The binder covers a mostly helical face of its target, a bacterial plasmid stabilization protein. Hydrophobic side chains from the helices and a neighboring strand lie on this surface, alongside a loop and several polar and charged residues.

Target sequence: MNIEFTKRFRKEFHQLANIGNLAVLVNNAIENILTAKTVSEIKNLKKMTGYKDYYRIRVGSYRIGVKIVNSTVIFSVFDHRKDIYKRFP

Starting minibinder, 68 residues long: MSKEEKEKEEEELKKKFEELKEEVKKTDDPEIKKKLKNEIKKLFEEAVKKGFAHSLSDEILQYIVYIQ

Co-folded model of the target and the binder:
Amino acid sequence: MNIEFTKRFRKEFHQLANIGNLAVLVNNAIENILTAKTVSEIKNLKKMTGYKDYYRIRVGSYRIGVKIVNSTVIFSVFDHRKDIYKRFP
Amino acid sequence: MSKEEKEKEEEELKKKFEELKEEVKKTDDPEIKKKLKNEIKKLFEEAVKKGFAHSLSDEILQYIVYIQ
């Protein structure tokens, strides 16, 4: 599947990338998505209740908020698990 | 390590990322591409280990897309 990064995701990744092994975990999630043919093949993915096409991906204690349309995964936000629902979708 | 030495290492890593990215663009040979992508992966791991993932975040995201 294809990947796009929003400006917001890039800013948040820049802020968080030195925390533990988060950059490695994000890389692993991206590699999984690039090889996945369907949404069901994406690991650590959960649909966000009450929203069409919006999901979250677990990376350690953090979450990547994504929108998935037309075989493209749009990385939209990156935040701690306790904060992700405050600002995404 | 001094602030100046850290900045020099970061700049050297940025240069290496850009050089290898350009080398990948120049070839269609799958074996050469594989070797270059492995070198880029080593630079990514070095950047993370040295604590430069913050300052190199754009390069890291570009490399991930590029090595698909």

At the start, F44 and V48 on the binder's second helix lie against the target's V24, with F44 also reaching A23 and N27. On the binder's third helix, H54 and S57 meet the target's H14, while I60, L61, I64 and V65 cover a hydrophobic patch that includes the target's F5, F9, F13 and I30.

Each round makes one or two replacements in the parent, the best design so far. Every structure and binding effect here is a computational prediction, not a measurement.

## Round 1: V48L

Modeling suggests that, upon V48L, the binder retains its affinity for the target. Valine rests on the target's V24, whereas the longer leucine reaches F13 and A17 in a shifted pose. The binder's F44 also moves onto F13, and its E45 takes over the target's A23 and V24. The exchanges appear to balance, and the parent stays.

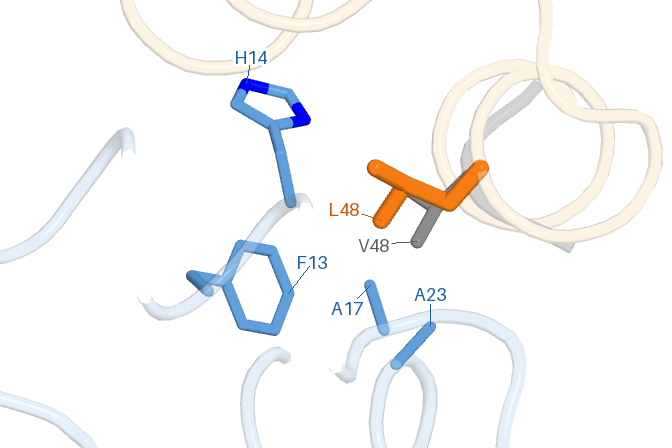
V48L with the old binder laid onto the new pose, showing the old side chain in gray, the new one in orange and target residues F13, H14, A17 and A23 in blue. Only one of the repeated predictions is pictured each time, with dashes for its possible hydrogen bonds; the text goes by what most predictions agree on, which may be fewer bonds.

## Round 2: F44W and F52V

In terms of predicted binding, F44W with F52V is a step backward from the parent. The binder's F44 lies against the target's A23, V24 and N27, and its loop residue F52 only grazes N18. The variant cannot be placed reliably on the target. Tryptophan may be too bulky here, but the two effects cannot be separated, and both replacements are dropped.

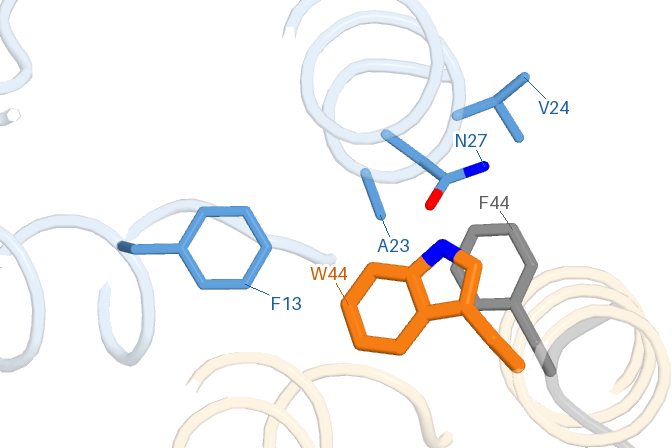
F44W beside target residues F13, A23, V24 and N27.

## Round 3: L61P

Against the target, the L61P variant is predicted to perform worse than the parent. Leucine covers three target phenylalanines, F5, F9 and F13, and with proline no dependable complex emerges. Proline has less hydrophobic reach and lacks the backbone NH that a helix uses for hydrogen bonding, so it probably disturbs both the packing and the third helix. Leucine stays.

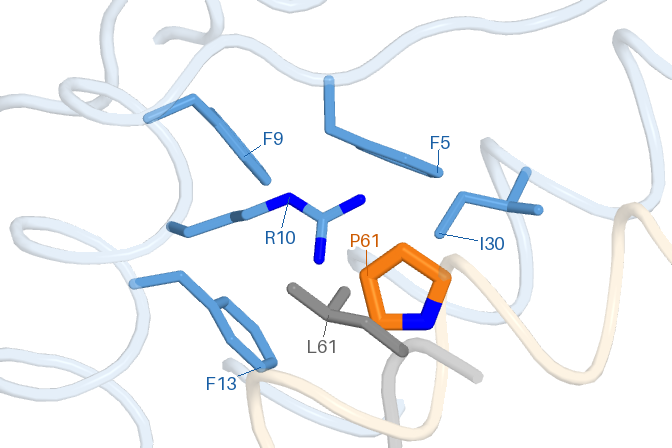
L61P among target residues F5, F9, R10, F13 and I30.

## Round 4: S57T

Modeling suggests that, upon S57T, the binder gains a great deal of affinity. Serine touches the target's F13 and hydrogen bonds to H14, yet threonine only brushes H14, so the local contacts do not explain the gain. The pose shifts, bringing the binder's K41 against the target's N27 with a backbone hydrogen bond, and the binder's F44 onto F13. This new seating may outweigh the contacts lost at the target's A17, N18 and V24. S57T is carried forward.

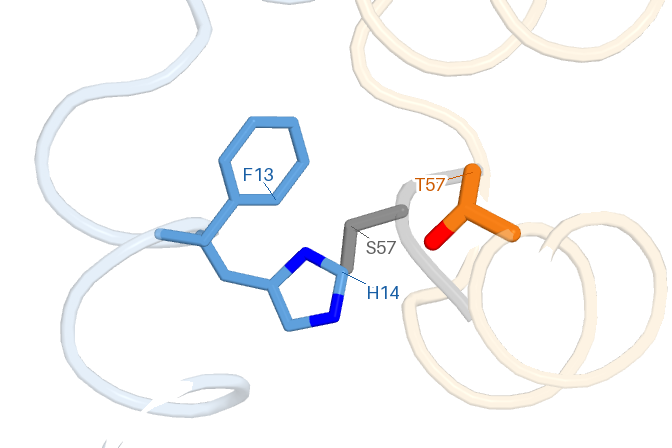
S57T beside target residues F13 and H14.

## Round 5: V65T

For predicted binding, V65T is neither a gain nor a loss relative to the parent. Both side chains sit against I3 and F5 on the target's strand. Threonine has nearly the same branched shape as valine, which suggests that a hydroxyl is tolerated when the shape is preserved. The parent keeps valine.

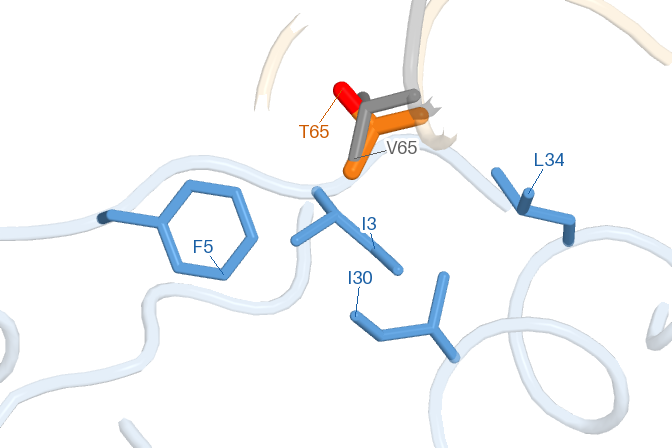
V65T beside target residues I3, F5, I30 and L34.

## Round 6: V65H

The V65H variant is expected to perform far worse against the target than the parent. Valine fits against the target's I3 and F5, but the histidine variant has no well-defined placement. Since polar threonine is accepted here, the size and shape of the ring are likelier causes than polarity alone. The replacement is discarded.

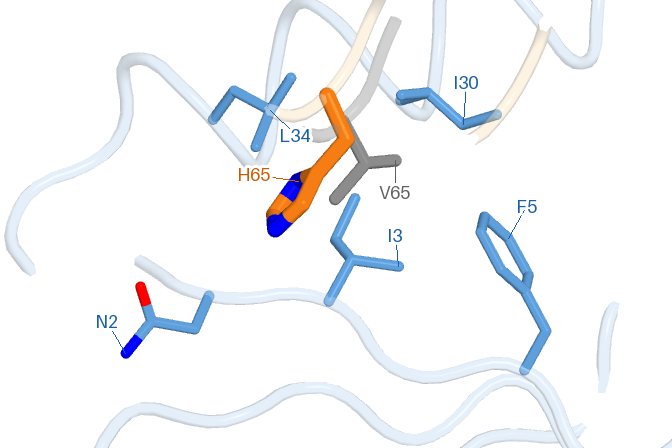
V65H with target residues N2, I3, F5, I30 and L34.

## Round 7: T57P

Upon T57P, the modeled binder loses affinity. Threonine's light touch on the target's H14 disappears and the pose shifts. The binder's K41 leaves the target's N27, and its E45 ends up near the target's E31, where like charges should repel. Proline may distort the third helix enough to unseat the binder. Threonine stays.

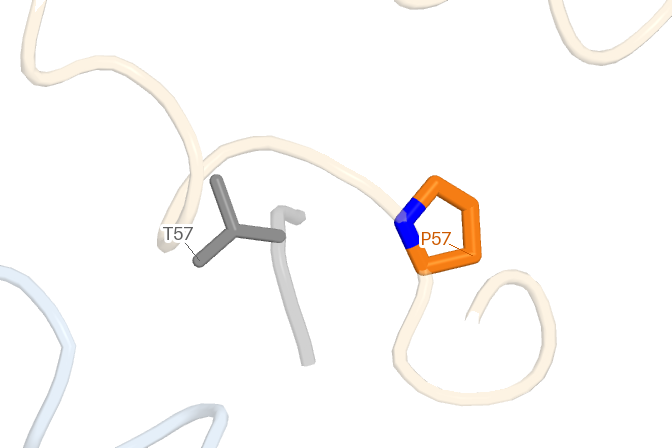
T57P with the old binder laid onto the new pose and no target residue close enough to draw.

## Round 8: V48A and A53D

In terms of computed binding, V48A with A53D is an improvement over the parent. Valine by now touches the target's F13, A17 and A23, and alanine keeps only F13. Binder position 53 has no lasting target contact before or after. Elsewhere, the binder's K49 gains a hydrogen bond to the backbone of the target's G20, and its T57 settles against H14. A smaller residue at 48 may let the helix approach more closely, though neither replacement can be credited alone. Both are carried forward.

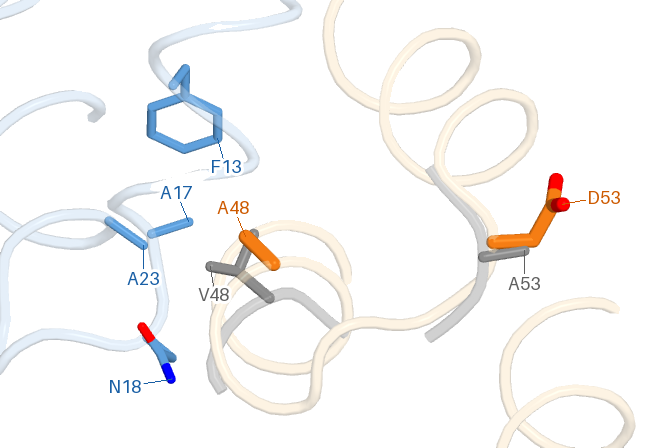
V48A and A53D with target residues F13, A17, N18 and A23.

## Round 9: F44L

Against the target, the F44L variant is predicted to do worse than the parent. Phenylalanine spans the target's F13 and N27, while leucine reaches only F13. New packing by the binder's K41 and A48 apparently fails to make up for the broad aromatic ring, and phenylalanine stays.

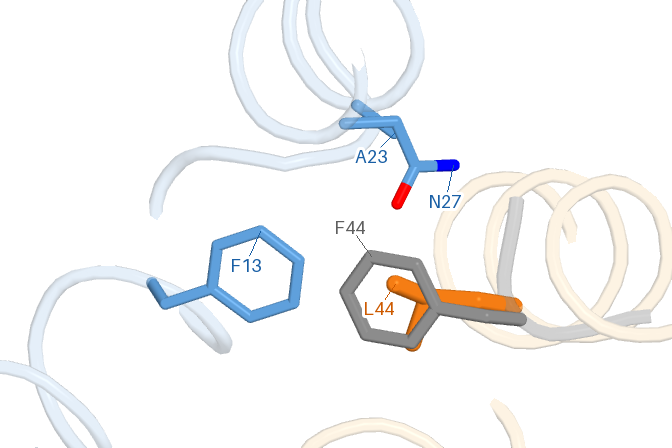
F44L beside target residues F13, A23 and N27.

## Round 10: K34Q and F44L

Modeling suggests that, with K34Q and F44L together, the binder loses affinity. The binder's K34 has no stable target contact, and glutamine there only skims the target's E31. Leucine again gives up the target's N27, while the binder's A48 leaves F13 and its D58 loses a hydrogen bond to H14. F44L is unfavorable alone, so it may account for the result. Neither is kept.

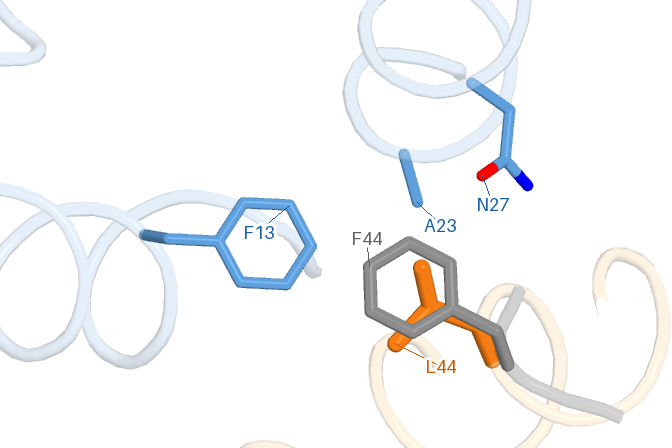
F44L in the double variant, with target residues F13, A23 and N27.

## Round 11: K37R and H54E

In predicted binding, K37R with H54E is neither ahead of the parent nor behind it. Arginine forms a salt bridge with the target's E31, where lysine has no consistent contact, and glutamate rests on the target's H14 as histidine does. The bridge may be worth little, as is common for charges exposed to water, or the two replacements may offset each other. The parent is unchanged.

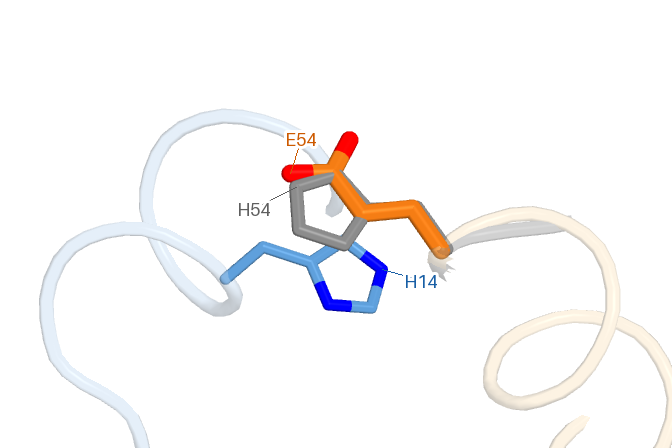
H54E beside target residue H14.

## Round 12: F44M and T57Y

The variant with F44M and T57Y is computed to perform far worse than the parent. Methionine, like leucine, keeps the target's F13 but misses N27. Tyrosine still meets the target's H14, but the binder's D58 loses its hydrogen bond to that histidine, and its A48 slips from F13 to A17. Losing the ring at 44 and crowding at 57 may both contribute. The pair is dropped.

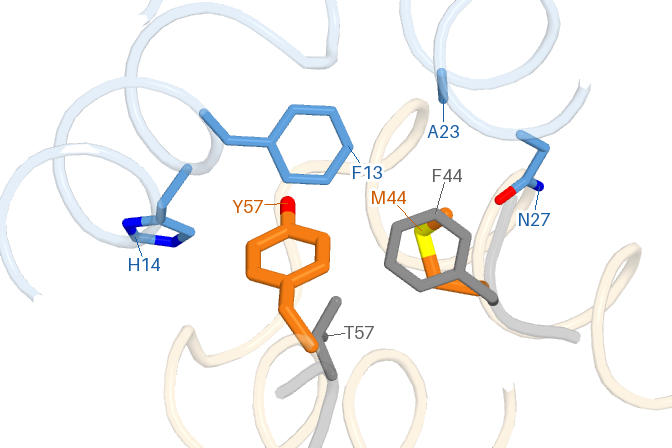
F44M and T57Y with target residues F13, H14, A23 and N27.

## Round 13: Y63A

Modeling suggests that, upon Y63A, the binder gains affinity. Neither tyrosine nor alanine makes lasting contact with the target, so the effect is presumably indirect, perhaps through how the binder's helices settle together. Its K37 gains a salt bridge with the target's E31, and its K41 and F44 regain packing on the target's N27 and A23, although its Q68 leaves L34. Y63A is carried forward.

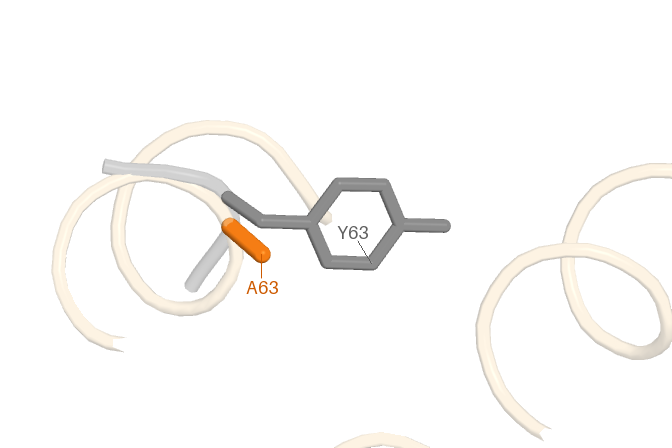
Y63A, with no target residue near enough to draw.

## Round 14: K41E and K49E

In terms of predicted binding, K41E with K49E is a large step backward. Binder position 41 keeps its contacts with the target's N27, but its salt bridge to E31 becomes a close pair of negative charges. Position 49 loses its hydrogen bond to the target's G20 backbone and only grazes that region. Repulsion at E31 is a plausible cause, though neither charge reversal is tested alone. Both lysines stay.

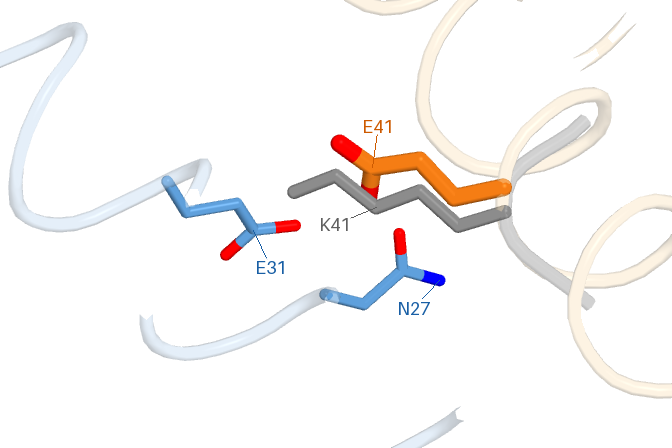
K41E beside target residues N27 and E31.

## Round 15: I64F

Against the target, the I64F variant is expected to fare far worse than the parent. Isoleucine makes only glancing contact with the target's N27, I30 and L34, yet with phenylalanine no trustworthy binding arrangement is found. Light contact need not mean spare room, and the rigid ring probably does not fit. Isoleucine stays.

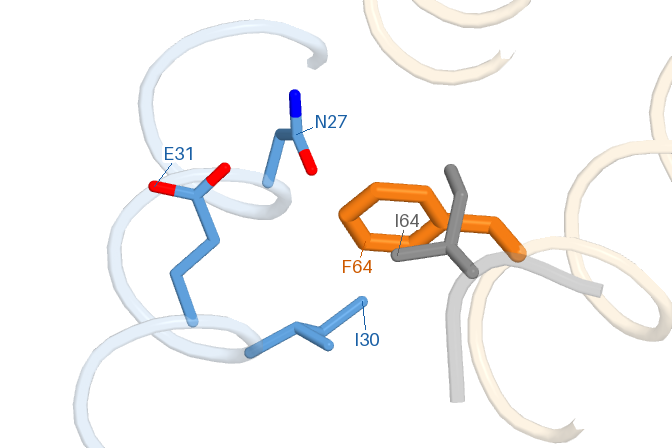
I64F beside target residues N27, I30 and E31.

## Round 16: K49R

Upon K49R, the binder is predicted to retain its affinity. Lysine's hydrogen bond to the target's G20 backbone gives way to faint contacts between arginine and the target's A17 and N18. That bond therefore seems dispensable, at least while the positive charge remains. The parent stays.

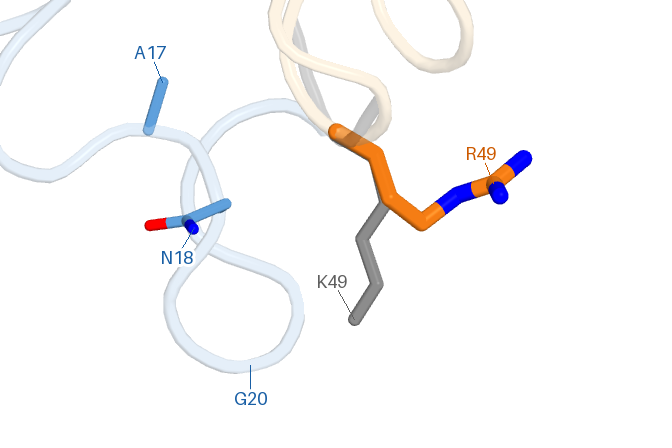
K49R beside target residues A17, N18 and G20.

## What the target wants from a binder

The best design carries V48A, A53D, S57T and Y63A. It is predicted to bind far better than the starting design, and its interface is modeled with confidence.

Final sequence: MSKEEKEKEEEELKKKFEELKEEVKKTDDPEIKKKLKNEIKKLFEEAAKKGFDHSLTDEILQAIVYIQ

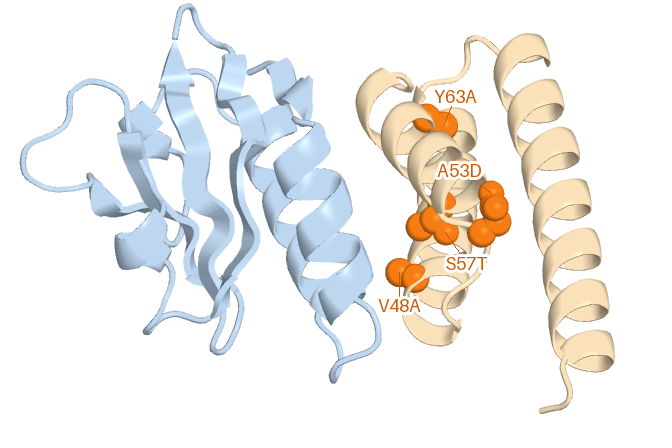
The whole final complex, with the target in pale blue, the binder in pale orange and the side chains that differ from the start as orange spheres.

The predictions favor a closely fitted hydrophobic center. On the binder, this means phenylalanine at 44 across the target's F13, A23 and N27, leucine at 61 on F5, and a small branched residue, valine or threonine, at 65 on I3 and F5. They also favor threonine at 57 beside the target's H14, alanine at 48 when paired with aspartate at 53, and alanine over tyrosine at 63, outside the contact surface.

Around this center, the favored design complements the target's polar groups. The binder's K37 and K41 pair with the target's E31, its E45 hydrogen bonds to N27, and its D58 engages R10 and H14. Either lysine or arginine serves at binder position 49, near the target's loop.

The predictions disfavor proline at binder positions 57 and 61, bulky rings at 64 and 65, and replacing F44 with a smaller side chain. They also disfavor making both 41 and 49 acidic, which sets a negative charge beside the target's E31.